The starting design was a 94-residue helical minibinder that lay with its first and third helices against the strands and neighboring loops of a MoaD/ThiS family protein from an Aerophobetes bacterium.

Target: MKVKVQLRLLKVNDDVEIELKESSTIRHLLEKLVSIYGDDLKKLIYSTRQRFGVMAIVNGERSKLDQKLKHKDELLLILPVVGG

Starting design: NEEEEDERIDKYEELFKELADEMLDAAGVNSPDDKRELKRFIRKKFKKFRKKFAKVRKANGDDKRERRRFFMRQLGDVWGAVQEKVAKIVRESQ

Folding the sequences together gives this model.
């Protein structure tokens, strides 16, 4: 399945389409994004020092990271931090 | 429906204000003037969002997919602007 993602994650600002296995969750999407964008993104997403983790908005609704995605879902991913 | 959409826009305005305020706090920027400036900036961005969305509603009637696509695009654009504004305030406080 394919999803459209607006990335607003500090150093990674991009609009991308990502292919995922069926029944993938937002957490699986984040793992896929880390494999694409590398350790700098991994450190941003998985840091335990942030007040807010990555926030996902799916089709206009705030969603939990364990929510399953559907084909043609539209996502906005934000990370509310000011830098390192 | 339009009332539900407007409530959602209001919810995101308040969320973005909360997140942006926390970002200033985490950066050590406590100035009431800076926080008021940031809240005003966010309010103005969401005022423009509401105006543009009203036009999209009129132009697209019952096309829920097109309205959702516009909503997501606008929300992403507004967040980008908020993040940039916060970064500017932090730079100028140093």
């Amino acid at each position: 399945m394919k999803v459209k993602v607006q990335l607003r994650l500090l150093k990674v600002n991009d609009d991308v389409e990502i292919e995922l296995k069926e029944s993938s969750t937002i957490r699986h999407l984040l793992e896929k994004l880390v494999s694409i964008y590398g350790d700098d993104l991994k450190k941003l997403i998985y840091s335990t020092r942030q007040r807010f983790g990555v926030m996902a908005i799916v089709n206009g609704e705030r969603s939990k990271l364990d929510q399953k995605l559907k084909h043609k879902d539209e996502l906005l991913l934000i990370l509310p931090v000011v830098g390192g | 429906n339009e009332e539900e959409e407007d409530e959602r826009i209001d919810k995101y305005e308040e969320l973005f204000k909360e997140l942006a305020d926390e970002m200033l706090d985490a950066a050590g920027v406590n100035s009431p003037d800076d926080k008021r400036e940031l809240k005003r900036f966010i309010r103005k961005k969401f005022k423009k969002f509401r105006k543009k969305f009203a036009k999209v509603r009129k132009a697209n009637g019952d096309d829920k997919r097109e309205r959702r696509r516009f909503f997501m695009r606008q929300l992403g654009d507004v967040w980008g602007a908020v993040q940039e504004k916060v970064a500017k305030i932090v730079r100028e406080s140093q």

All structures and changes in binding described here were computed by a structure prediction model, and none was measured in the lab.

From helix 1, the binder's L15, L19 and M23 covered a nonpolar stretch of the target made up of F52, M55 and P80 to V82. From helix 3, M72, L75 and W79 rested on the target's strand residues I57, L76 and I78. Around these, the binder's R8, E22 and R69 formed salt bridges with the target's E61, R51 and E74, respectively. Each variant was made from, and compared with, the best design so far, the incumbent.

The first mutation, Q83L, replaced a helix 3 glutamine that hydrogen-bonded to the backbone of target L79. The variant was level with the incumbent by the score and was not kept. Leucine only grazed target R8 and L9, while binder W79 gained a hydrogen bond to the backbone of target R8. The glutamine's bond seemed dispensable, or at least replaceable.

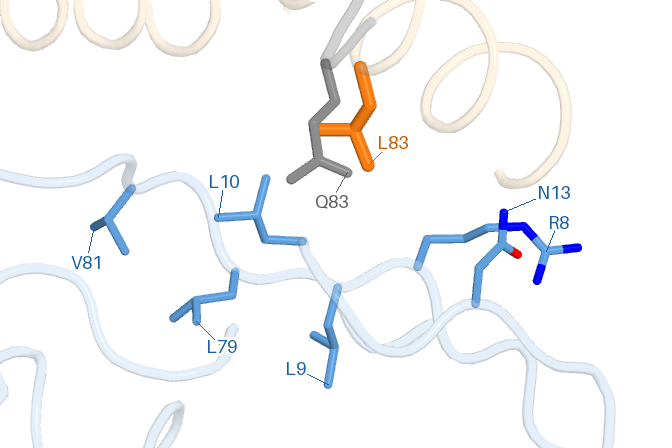
Q83L near target R8, L9 and L79, with the old side chain in gray, the new one in orange and target residues in blue. Only one of the repeated predictions is pictured each time, with dashes for its possible hydrogen bonds; the description keeps to bonds found in a majority of the models.

A27V enlarged a helix 1 alanine that just reached target V82. The model found no appreciable difference. Valine did settle against V82, but a little more nonpolar contact at this edge apparently counted for little.

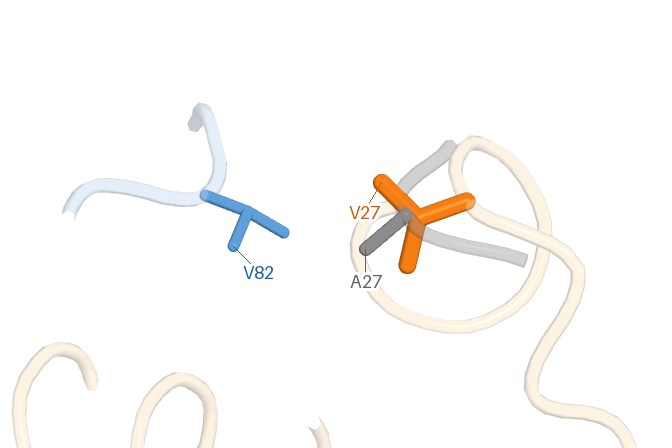
A27V beside target V82.

W79I exchanged the helix 3 tryptophan that lay against target R8, I78 and P80. It underperformed in silico. Isoleucine reached R8 and I78 but not P80, and the binder shifted, with its L19 leaving target F52 and P80. The broad indole ring had probably helped set the position of both helices.

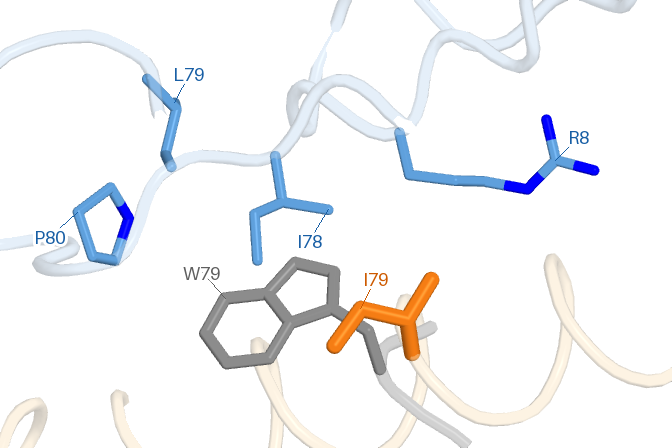
W79I with target R8, I78 and P80.

W79V put a still smaller side chain in place of the same tryptophan. This was computed to be unfavorable. Valine touched target R8 and L76, the pose again moved, and binder M23 came away from target V82. Being hydrophobic was evidently not enough here without the ring's reach.

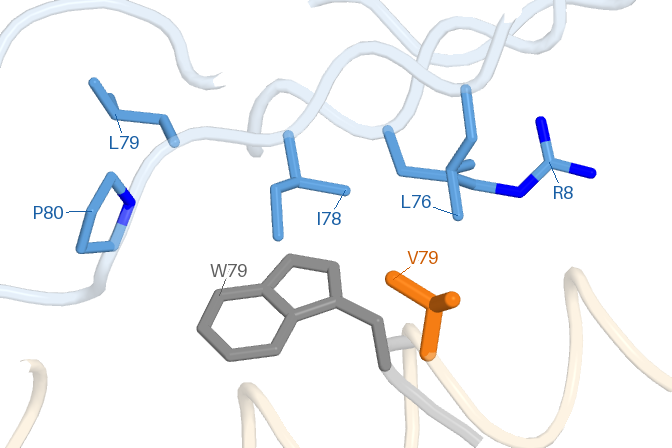
W79V with target R8, L76, I78 and P80.

E22D and R69G came together. In helix 1, E22 had paired with target R51 and leaned on F52, and in helix 3, R69 had paired with target E74. The variant was about as likely to bind as the incumbent, by the model. Aspartate kept the F52 contact, but both salt bridges disappeared, suggesting that neither contributed much. Exposed ion pairs often do not, since water competes for both partners.

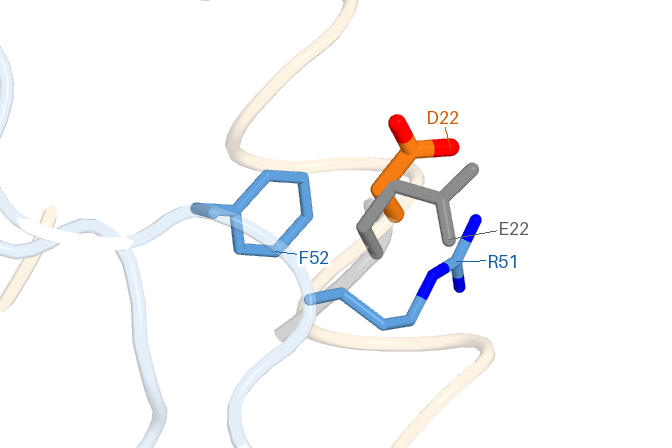
E22D near target R51 and F52.

The next variant combined F16V, at a helix 1 residue that brushed target I78, with Q83F, at the glutamine bonded to the target's L79 backbone. It was inferior by the score. V16 made no lasting contact, and although F83 lay against target L10 and P80, binder L19, M72 and W79 each lost a packing partner. Either a hollow at 16 or extra bulk at 83 could have disturbed the fit.

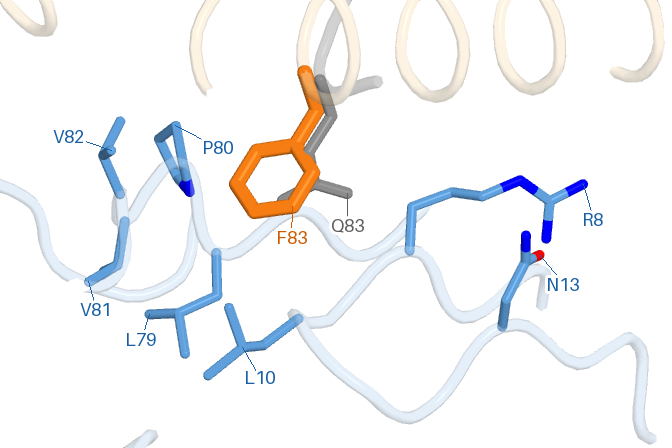
Q83F among target L10, L79, P80 and V81.

R68E reversed the charge of a helix 3 arginine that rested on target N59. The model judged this variant less likely to bind. Glutamate made only glancing contact with target E74, and binder M72 lost its hold on target I57 and N59. A shorter, acidic side chain near another acid plausibly loosened this end of the helix.

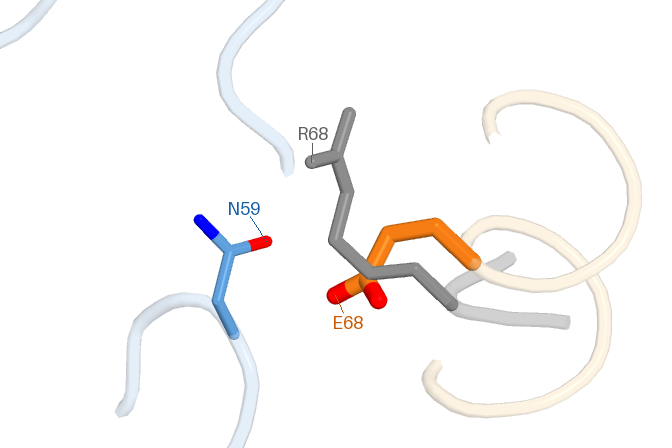
R68E beside target N59.

R73H, at a helix 3 arginine in light contact with target Q6 and D15, was paired with W79V, which removed the ring from target R8, I78 and P80. The pair underperformed in silico. H73 skimmed Q6, V79 touched target R8, L76 and I78, and the binder slid again. Since W79V alone had behaved similarly, it was a sufficient explanation.

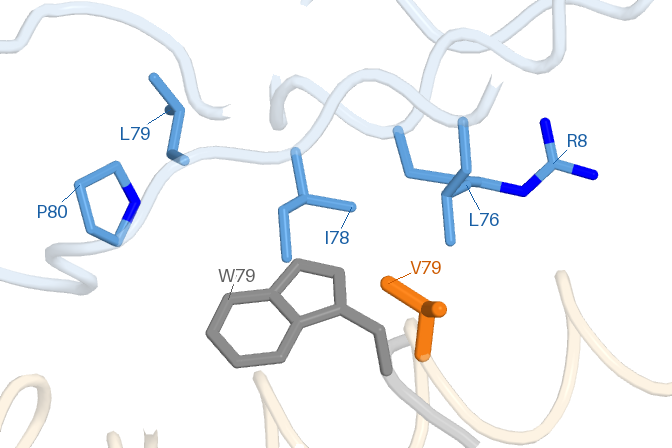
W79V with target R8, L76, I78 and P80.

M23T shortened the helix 1 methionine spanning target P80, V81 and V82, while G76F added a ring to a helix 3 glycine lying just off target Q6, R8 and L76. The combination was computed to be strongly unfavorable. The model could no longer place the binder with confidence, so there were no reliable contacts to read. Phenylalanine may have had no room against the strands, or threonine may have left the target's loop uncovered.

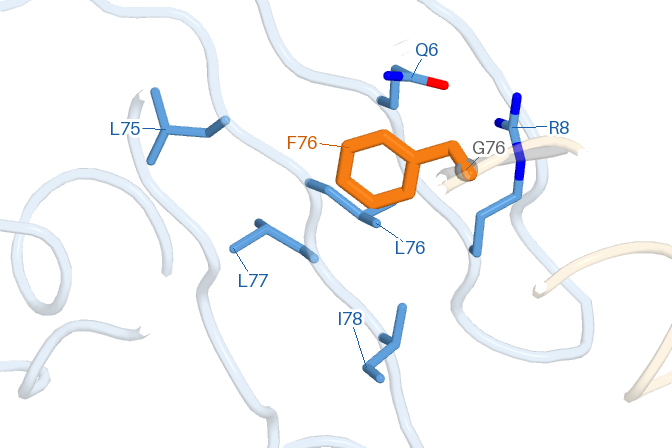
G76F laid onto the incumbent's pose, near target Q6, R8 and L76.

F16I altered the residue that brushed target I78, and L75F the helix 3 leucine seated on target I57 and L76. By the score, this variant was inferior. I16 had no persistent target contact, but F75 kept both partners and new hydrogen bonds appeared elsewhere, so the contacts did not explain the result. Both variants lacking F16 had fared worse, though neither isolated it.

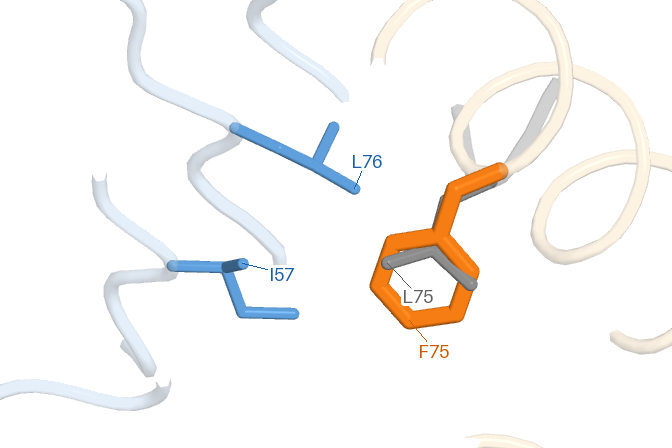
L75F against target I57 and L76.

L15H introduced a polar ring where a helix 1 leucine sat on target M55. The variant was less likely to bind, by the model. Histidine left M55 and only grazed target R62, and farther away binder Q83 and V90 lost their contacts with target L79 and V82. The methionine surface probably suited an aliphatic partner better.

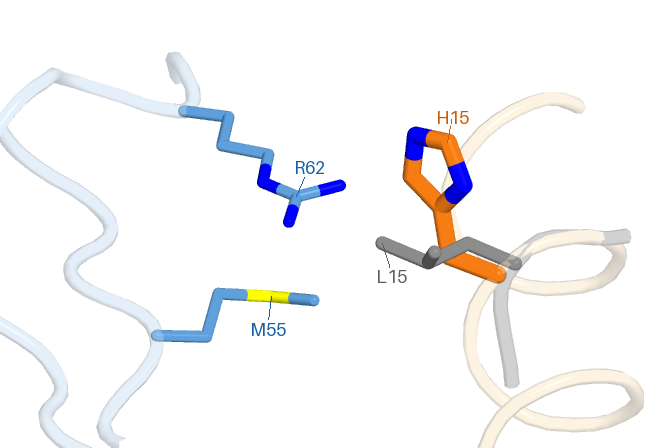
L15H near target M55 and R62.

E22M removed the charge from the glutamate that paired with target R51 and leaned on F52. It outperformed the incumbent in silico and took its place. Methionine stayed on F52 without the salt bridge, while binder L19 lost its contact with that ring. As aspartate had also given up the bridge, in a variant that gained nothing, the benefit likely came from setting a flexible nonpolar chain against the aromatic face.

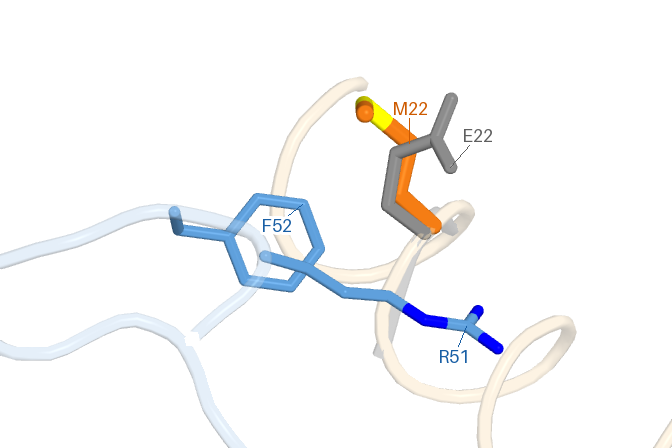
E22M with target R51 and F52.

On this new background, L19I was combined with Q83M. L19, in helix 1, touched target M55 and P80, and Q83 now rested on target L10. The variant was far inferior by the score. Both new residues kept those partners, and although binder W79 left target R8, the contacts hardly accounted for so large a drop. Isoleucine's branch near the backbone may have fitted poorly, but the two mutations could not be separated.

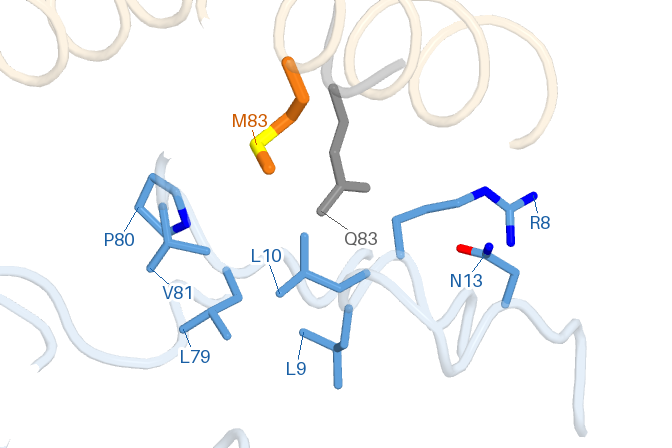
Q83M among target R8, L9, L10 and L79.

Q83Y alone replaced the glutamine resting on target L10. This mutation was computed to be unfavorable. Tyrosine also lay on L10 and no contacts were lost, leaving the cause unclear. With leucine tolerated earlier and both aromatic variants worse, the site may have had little room for a ring.

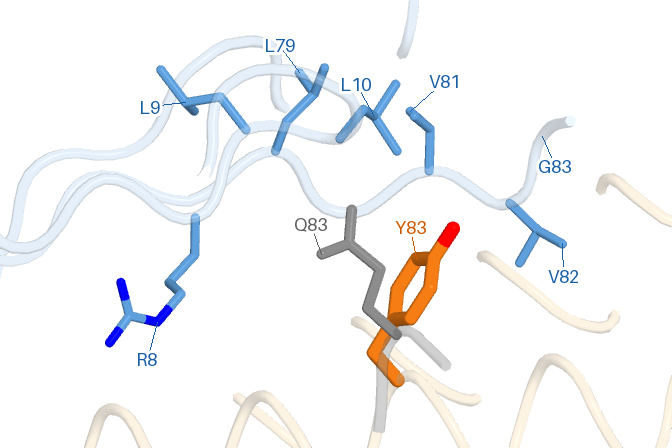
Q83Y with target L10, L79 and V81.

R8P and F71V changed the helix 1 arginine paired with target E61 and the helix 3 phenylalanine lying over target G60. The result underperformed in silico. Neither new residue held a contact with the target, and binder L75 came off target I57. Proline may have distorted the helix, or valine may have been too short to cover the glycine's exposed backbone.

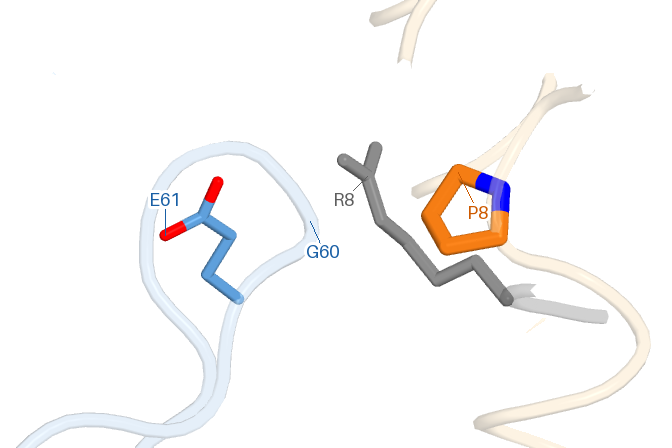
R8P near target G60 and E61.

Y12N was made together with A87R. In helix 1, Y12 lay on target I57 and hydrogen-bonded to the backbone of G60 and R62, whereas A87, in helix 3, had no regular contact. By the model, this variant was much more likely to bind, and it became the incumbent, carrying E22M with it. N12 retained the bond to G60, R87 reached the backbone of target G83, and binder L15 and L75 gained contacts with target R62 and L76. The smaller residue at 12 may have let the helices settle, and the arginine may have secured the target's tail, but neither was tested alone.

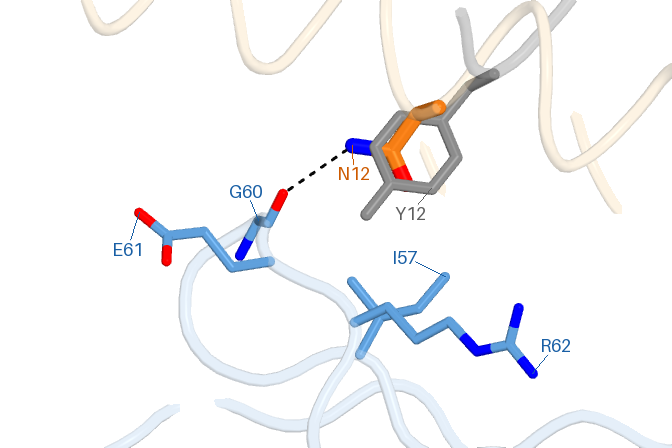
Y12N with target I57, G60, E61 and R62.

E18Y changed a helix 1 residue with no stable target contact, and R68K the arginine that now lay on target N59 and bonded to the backbone of K72. The pair was computed to be neutral and was not kept. Y18 reached target F52, while lysine preserved both interactions and added contact with target E74. Set beside R68E, this suggested that a long, basic side chain suited position 68.

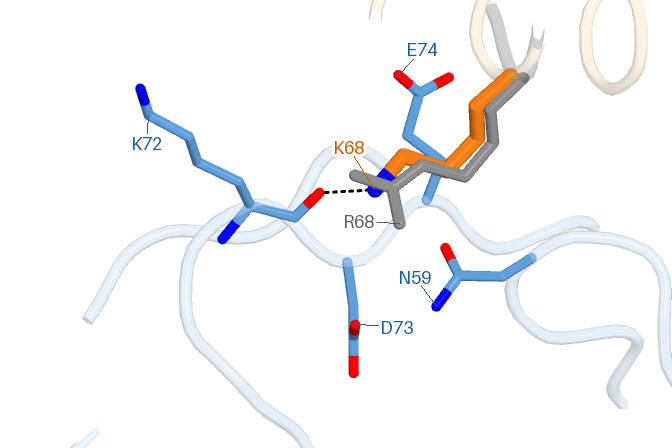
R68K with target N59, K72 and E74.

R8L replaced the binder arginine that lay along target G60 and E61 and formed a salt bridge with the latter. In silico, it performed much like the incumbent. Leucine still touched E61, though the bridge was gone, as was the bond from binder R87 to target G83. The charge seemed unnecessary, so its loss probably did not explain the earlier R8P and F71V result.

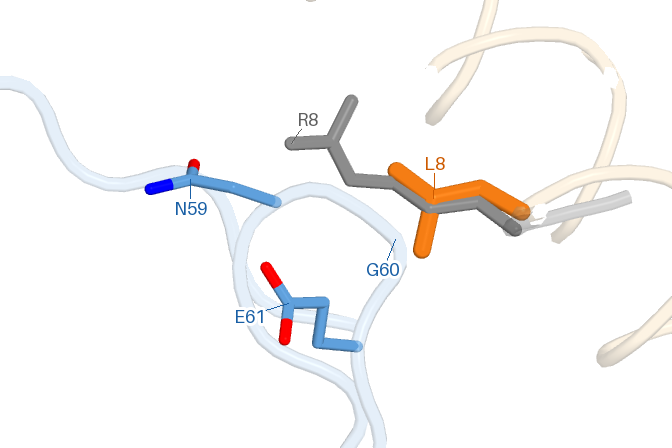
R8L beside target G60 and E61.

D6N neutralized a helix 1 aspartate that sat away from the target. The score was essentially unchanged, and the incumbent stayed. Asparagine made no steady contact either. The bond from binder R87 to target G83 again vanished at no clear cost, a reason for caution in crediting it with the earlier gain.

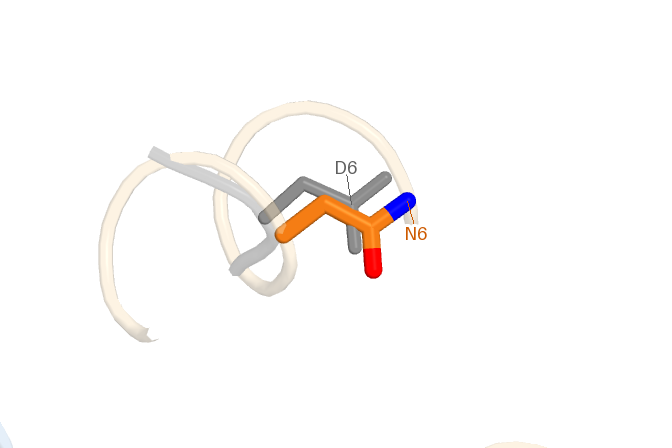
D6N, with no target residue close enough to be drawn.

The best design overall therefore carried Y12N, E22M and A87R. It was far superior to the start by the score, and its interface was predicted with confidence.

Final design: NEEEEDERIDKNEELFKELADMMLDAAGVNSPDDKRELKRFIRKKFKKFRKKFAKVRKANGDDKRERRRFFMRQLGDVWGAVQEKVRKIVRESQ

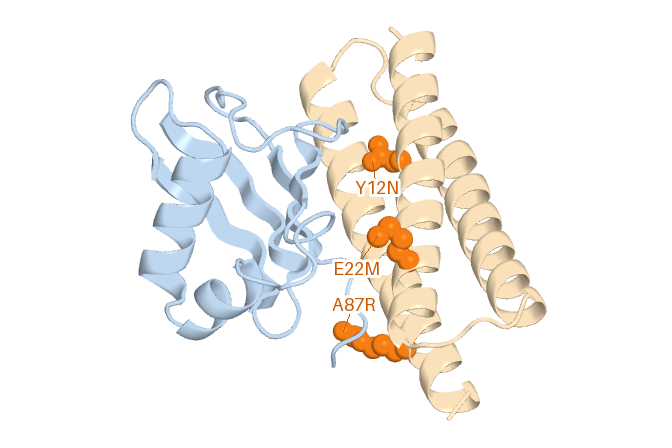
The final complex, with the target in pale blue, the binder in pale orange and side chains that differ from the start as orange spheres.

For this target, the predictions favored a well-fitted nonpolar center. The clearest preferences were tryptophan at binder position 79 over target I78 and P80, leucine at 15 on target M55, and methionine at 22 on target F52. Binder L19 and M23 along the target's M55 and P80 to V82, with F71, M72 and L75 over its G60 loop and strands, completed that center, although they were changed only in pairs or, for M72, not at all. At the margins, the model favored asparagine at 12 together with arginine at 87, both facing target backbone, and accepted arginine or lysine at 68. The salt bridges to target R51, E61 and E74 appeared expendable. The predictions argued against small branched residues at 79, histidine at 15, glutamate at 68 and aromatic rings at 83, and, less certainly, against removing F16 or filling the space beside the binder's G76.